Researcher: The target is a Lactococcus glyoxalase: MAFNICVNLYVKEVEKEVDFFRSIGFLEIERHKMENSDSVVISPLSDGNAFLQIWDIEFIKKVSPEVANDKPSLLFTVYNIEEMNEKLKKITPTTSDLMDANGKKAFNFQSPSGNYYAFMEI

The starting minibinder has 92 residues: GSRLKVVAAQRGIPKNQAFAQPFNPDREPVDPDAVEDEVIETVREYLRENGDDPDNYRLLGYFNSRDGDTLVVYAIVELPSGELVALDMEKN

Predicted starting complex, target first:
């Protein structure tokens, strides 16, 4: 059985967030036009089952205010954690050093939205 | 050849359902700017045919893709009453 998951993220600057995730390997899957913004679906894999949909938060405050303050906690995994940590430290200076999380390396980083996320090694 | 037309409509769709439309990864993306004029005209035609004012509404957004030879659009319209209408559109 296969199914997909799409996590909605609400941000002030959609294109900036999309460009950030693309710079670390995410692909743009679909793009949809809303009144004064685009909504963009991205994924780390072209044929995977996990998606992020990036929405303009001001639009969401208008049409679906009850979810506008949702900030999901996301953990991403990657094989070469050292390479990703080095890359993200150059892009977003609040990126943490590698740390031990139950025998696996991990680190926290911040996207342009100001939200914090984590990577963990596979 | 063919033109974009409404194939189904849901009047009074709740806000929390209107924008929870899952995308279909088996379909091909289409530039939304390339179809915008057709979407707007199709919305206006639907409103006119259903006794609404084609000059008094808000197009809140639409999702578009291609399923084989078919352009598929899902549009969300707000009427002056605040009622949301979800429109499924197709062009073969």

Where do they meet?

Modeller: The binder's second strand pairs with the target's backbone at Lys33 and Glu35, while a binder loop covers hydrophobic residues on the target's sheet and helix. All structures and outcomes here are computed, with no affinity measured.

Researcher: The first candidate puts asparagine in place of loop residue Phe19, glutamate in place of Arg58 and histidine in place of Leu60.

Modeller: Phe19 touches target Met34, Phe59 and Val63; the other two, on the second strand, bond to target Glu35. Predicted affinity is far lower, with no reliable pose. Lost hydrophobic packing and charge repulsion may both contribute.

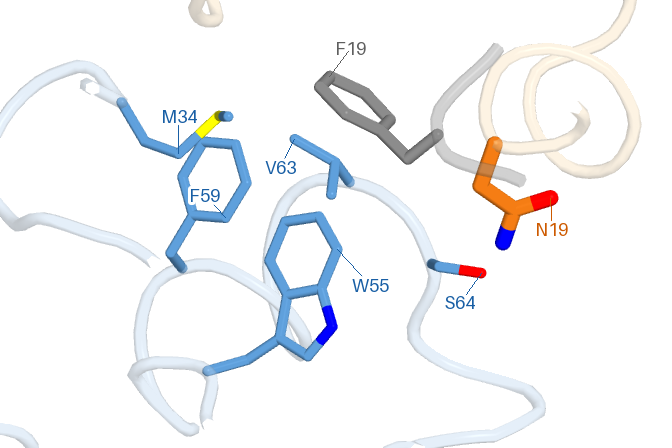
Asparagine (orange) in place of Phe19 (gray), overlaid on the earlier pose near target Met34, Phe59 and Val63 (blue). Dashes in these pictures mark polar contacts in a single prediction; the text follows the consensus of the predictions, so the two can differ.

Researcher: Serine in place of Gln21, and methionine in place of Tyr62?

Modeller: Loop residue Gln21 has no steady partner; Tyr62 lies against target Lys33, their backbones hydrogen-bonded. This candidate outperforms in silico and is kept. Met62 preserves those contacts, Ser21 grazes target Gln53 and Trp55, and binder Glu36 and Glu78 gain salt bridges to target Lys33 and Lys62. Either swap might improve the seating.

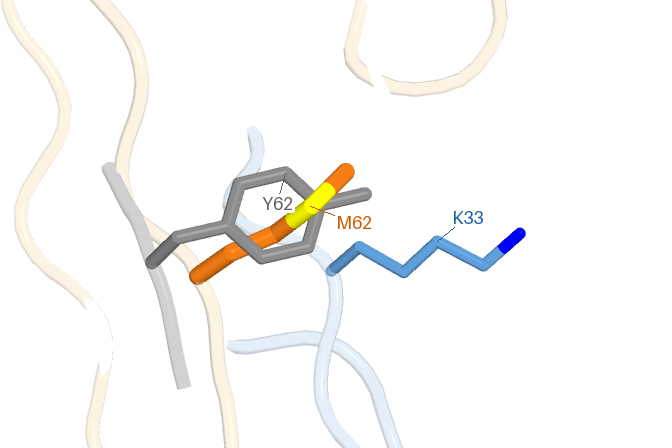
Methionine in place of Tyr62, beside target Lys33.

Researcher: Aspartate in place of both Pro22 and Leu59, with leucine in place of Ile76?

Modeller: The first two brush target Trp55 and Glu35; third-strand Ile76 meets target Phe59. The swaps are expected to reduce affinity sharply. No dependable pose emerges, so repulsion between Asp59 and target Glu35 is only a guess.

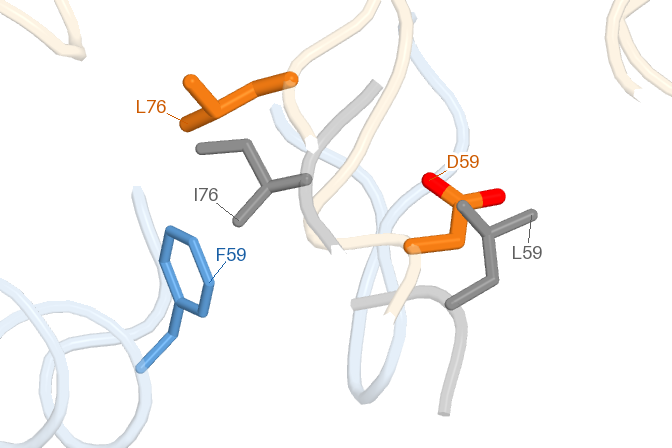
Leucine in place of Ile76 and aspartate in place of Leu59, with target Phe59.

Researcher: Tyrosine back in place of Met62, plus histidine in place of Asn64?

Modeller: Met62 pairs with target Lys33, and Asn64 skims target Glu30 and His32. Predicted affinity is much lower, and placement is uncertain. The starting design accommodates tyrosine, so histidine may crowd the strand.

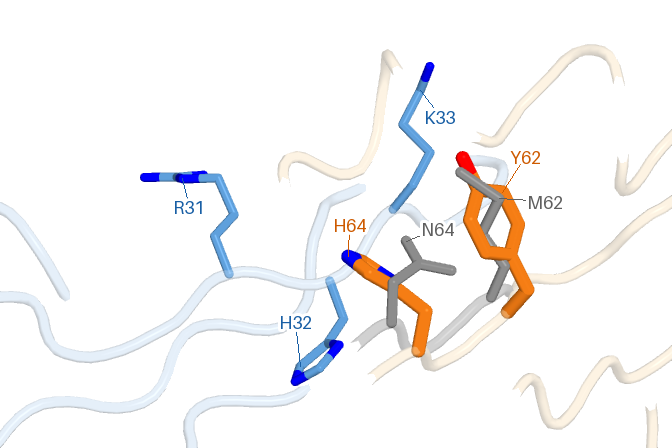
Tyrosine in place of Met62 and histidine in place of Asn64, near target His32 and Lys33.

Researcher: Phenylalanine in place of Glu36, and histidine in place of Leu59?

Modeller: Glu36, on the first helix, forms a salt bridge with target Lys33; Leu59 grazes target Glu35. The pair underperforms in silico. His59 still grazes, while Phe36 keeps the packing without the charge pairing, the likely cost.

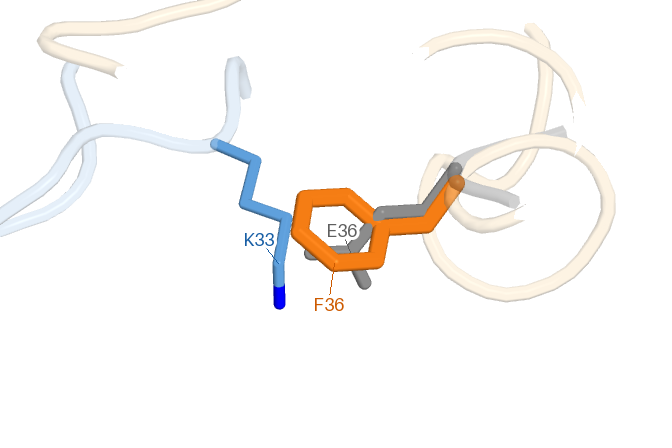
Phenylalanine in place of Glu36, beside target Lys33.

Researcher: Methionine in place of Phe23, and glutamine in place of Glu78?

Modeller: Loop residue Phe23 covers target Cys6, Glu30, Val41 and Phe51; third-strand Glu78 pairs with target Lys62. This is predicted to diminish binding greatly, leaving no credible pose. Losing the ring, the charge or both could be responsible.

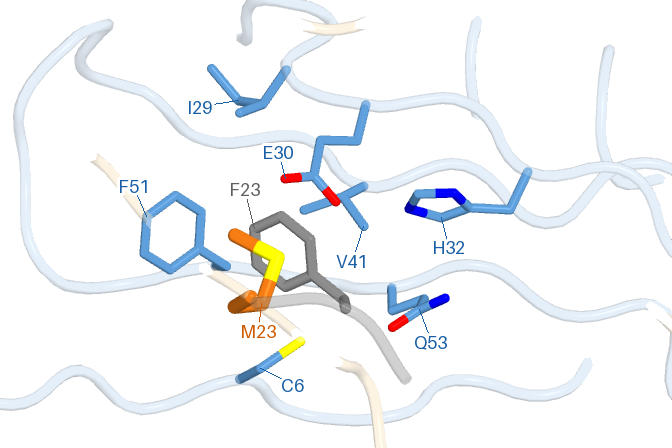
Methionine in place of Phe23, near target Cys6, Val41 and Phe51.

Researcher: Isoleucine in place of Pro22, tryptophan in place of Met62 and leucine in place of Phe63?

Modeller: Pro22 brushes target Trp55, Met62 meets target Lys33, and Phe63 rests on target His32, Met34 and Trp55. Predicted affinity is lower. Ile22 loses its light touch, but the strand keeps its partners, so contacts explain little.

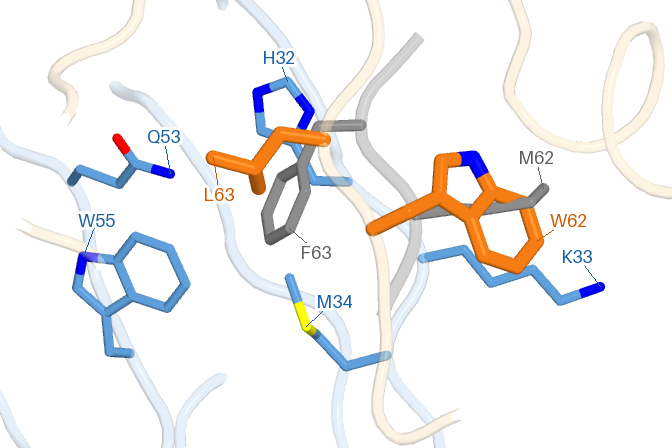
Leucine in place of Phe63 and tryptophan in place of Met62, near target His32, Lys33, Met34 and Trp55.

Researcher: Glutamate in place of Arg3, lysine in place of Ile13 and alanine in place of Asn64?

Modeller: The first two sit in loops without steady partners; Asn64 skims target Glu30 and His32. The trio is expected to enhance affinity and carries forward. Of the three, only Ala64 even grazes the target, while binder Ser21 settles against target Trp55. The cause is unclear.

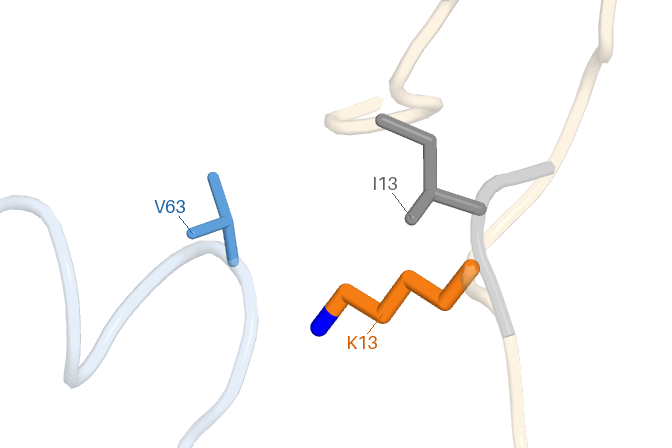
Lysine in place of Ile13, near target Val63.

Researcher: Tryptophan in place of Phe19, aspartate in place of Arg58 and isoleucine in place of Phe63?

Modeller: Both phenylalanines touch target Trp55 and its hydrophobic neighbours; Arg58 pairs with target Glu35. The candidate underperforms badly in silico, without a trustworthy pose. Altered shapes may fit poorly, and aspartate may repel that glutamate.

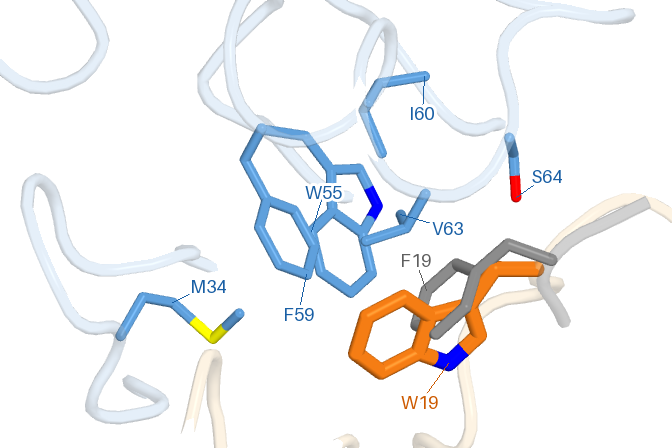
Tryptophan in place of Phe19, near target Trp55, Phe59 and Val63.

Researcher: Serine in place of Gln17, aspartate in place of Leu60 and leucine in place of Phe63?

Modeller: Loop residue Gln17 brushes target Glu66, Leu60 lies against target Phe59 and Lys62, and Phe63 covers target Met34 and Trp55. Predicted affinity falls steeply, with placement unresolved. Burying a charge at binder position 60 is plausibly costly.

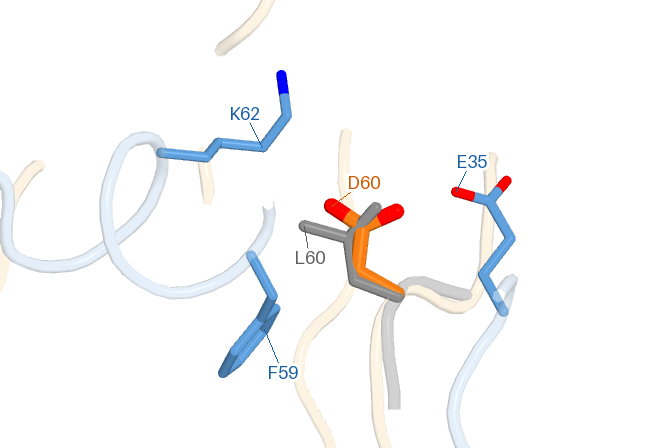
Aspartate in place of Leu60, overlaid on the earlier pose near target Glu35, Phe59 and Lys62.

Researcher: Lysine in place of Tyr74?

Modeller: This third-strand tyrosine has no lasting target contact. The swap is predicted to boost binding and joins the best design so far. Lys74 has no partner either, but binder Lys13 now rests on target Val63, suggesting an indirect effect.

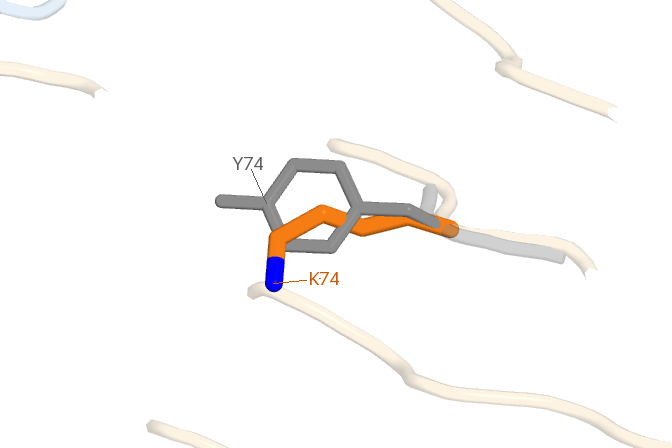
Lysine in place of Tyr74, with no target residue close enough to draw.

Researcher: Tyrosine in place of Arg58?

Modeller: Arg58 forms a salt bridge with target Glu35 but sits near positively charged target Lys62. Predicted affinity is lower. Tyrosine merely leans on the glutamate, so the bridge apparently outweighs the nearby repulsion.

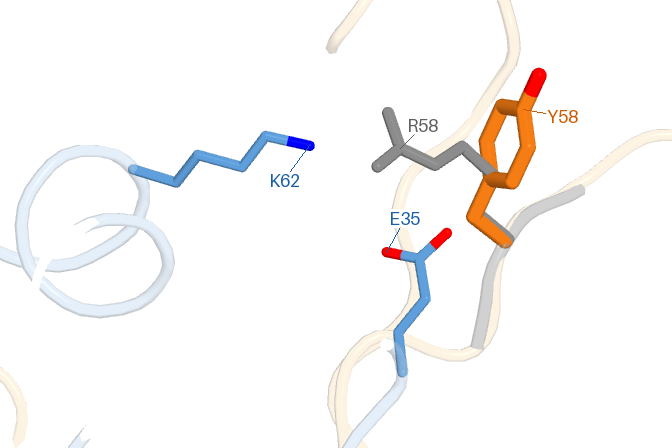
Tyrosine in place of Arg58, near target Glu35 and Lys62.

Researcher: Isoleucine in place of Leu60, histidine in place of Met62 and aspartate in place of Glu78?

Modeller: The first two hydrogen-bond to the target's backbone, and Glu78 pairs with target Lys62. The set is expected to reduce affinity greatly. Those bonds survive, but binder Glu36 loses target Lys33 and binder Phe63 loses target Trp55, perhaps because the interface shifts.

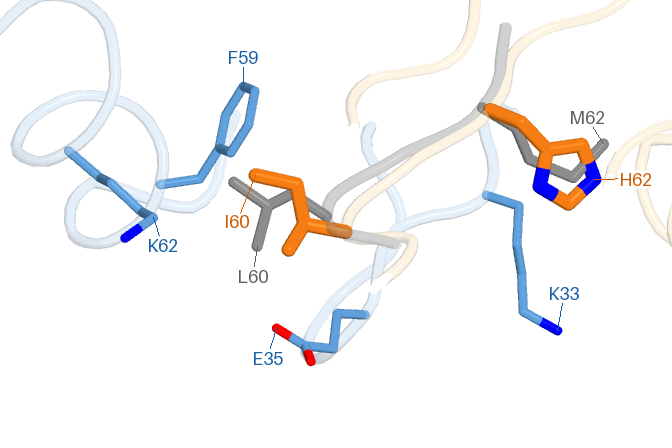
Isoleucine in place of Leu60 and histidine in place of Met62, near target Lys33, Glu35 and Phe59.

Researcher: Serine in place of both Ala18 and Phe19, with asparagine in place of Ser21?

Modeller: Ala18 skims a target loop, Phe19 nestles among target Trp55, Phe59 and Val63, and Ser21 hydrogen-bonds to target Gln53. This underperforms heavily in silico. Asn21 retains the bond, but neither new serine holds a contact, pointing to the missing ring.

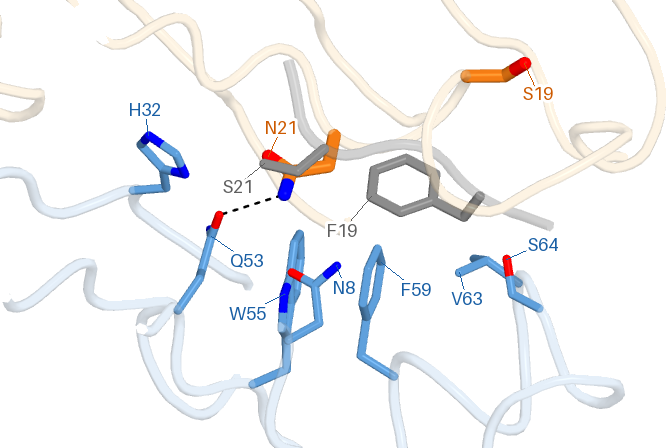
Asparagine in place of Ser21 and serine in place of Phe19, near target Gln53, Trp55 and Phe59.

Researcher: Alanine in place of Ser21, serine in place of Phe23 and phenylalanine in place of Pro25?

Modeller: Ser21 bonds to target Gln53, Phe23 covers the patch around target Val41, and Pro25 touches target Asn4 and Phe51. Predicted affinity is far lower. Ala21 loses the bond, Ser23 bonds to target Glu30, and Phe25 takes over the patch, possibly distorting the loop.

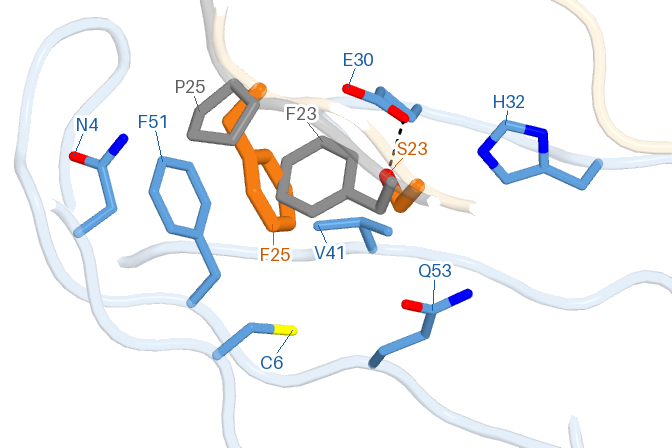
Serine in place of Phe23 and phenylalanine in place of Pro25, near target Glu30, Val41 and Phe51.

Researcher: Leucine in place of Pro25, and phenylalanine in place of Leu60?

Modeller: Pro25 sits against target Phe51, and Leu60 against target Phe59 and Lys62. The pair is predicted to diminish binding severely. No convincing pose remains; either larger side chain might overfill its space.

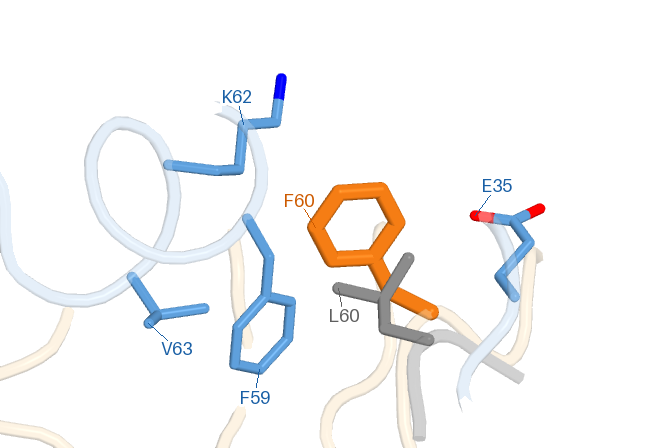
Phenylalanine in place of Leu60, near target Phe59 and Lys62.

Researcher: Valine in place of Lys13, and tyrosine in place of Met62?

Modeller: Lys13 touches target Val63 and forms a salt bridge with target Glu66; Met62 meets target Lys33. Predicted affinity is much lower. Tyr62 keeps its contacts, but Val13 has none and neighbouring loop contacts rearrange, which may explain the drop.

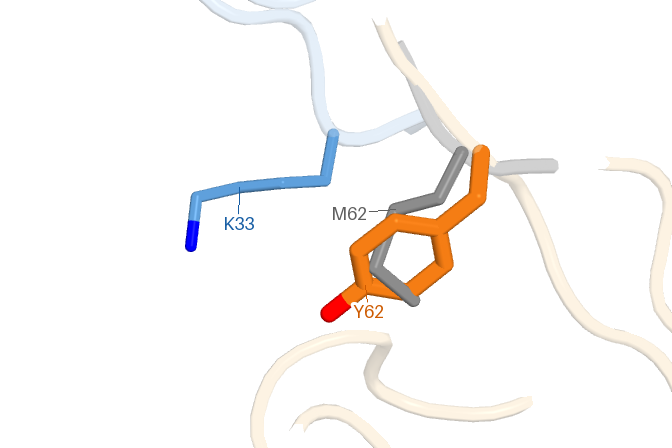
Tyrosine in place of Met62, beside target Lys33.

Researcher: Which design is best overall?

Modeller: The one carrying Glu3, Lys13, Ser21, Met62, Ala64 and Lys74, which far outperforms the start in silico: GSELKVVAAQRGKPKNQAFASPFNPDREPVDPDAVEDEVIETVREYLRENGDDPDNYRLLGMFASRDGDTLVVKAIVELPSGELVALDMEKN

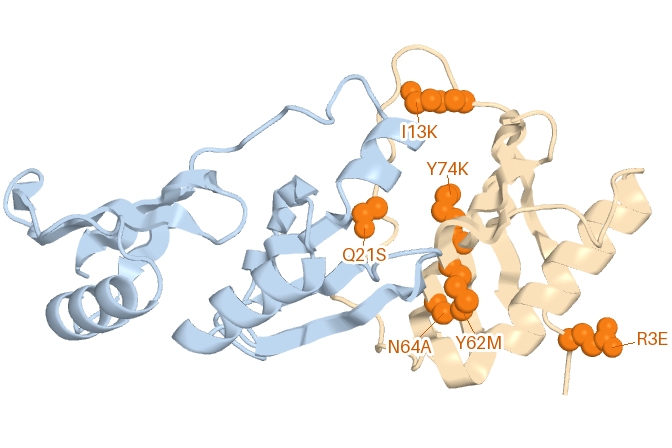
The final complex, with the target pale blue, the binder pale orange and changed side chains as orange spheres.

Researcher: What does this target want from a binder?

Modeller: The predictions favor phenylalanines at binder positions 19, 23 and 63, covering the hydrophobic surface around target Phe59, Phe51 and Trp55. Binder Leu60 and Met62 supply backbone pairing, and Ser21 a hydrogen bond to target Gln53. Complementary charges surround these: binder Lys13 and Arg58 face target Glu66 and Glu35, binder Asp33 and Glu36 face target Lys33, and binder Glu78 faces target Lys62.

They disfavor removing those rings or salt bridges, and putting charge or extra bulk at binder position 60. Most swaps come in groups, so among these preferences only Arg58 is supported by a swap made alone.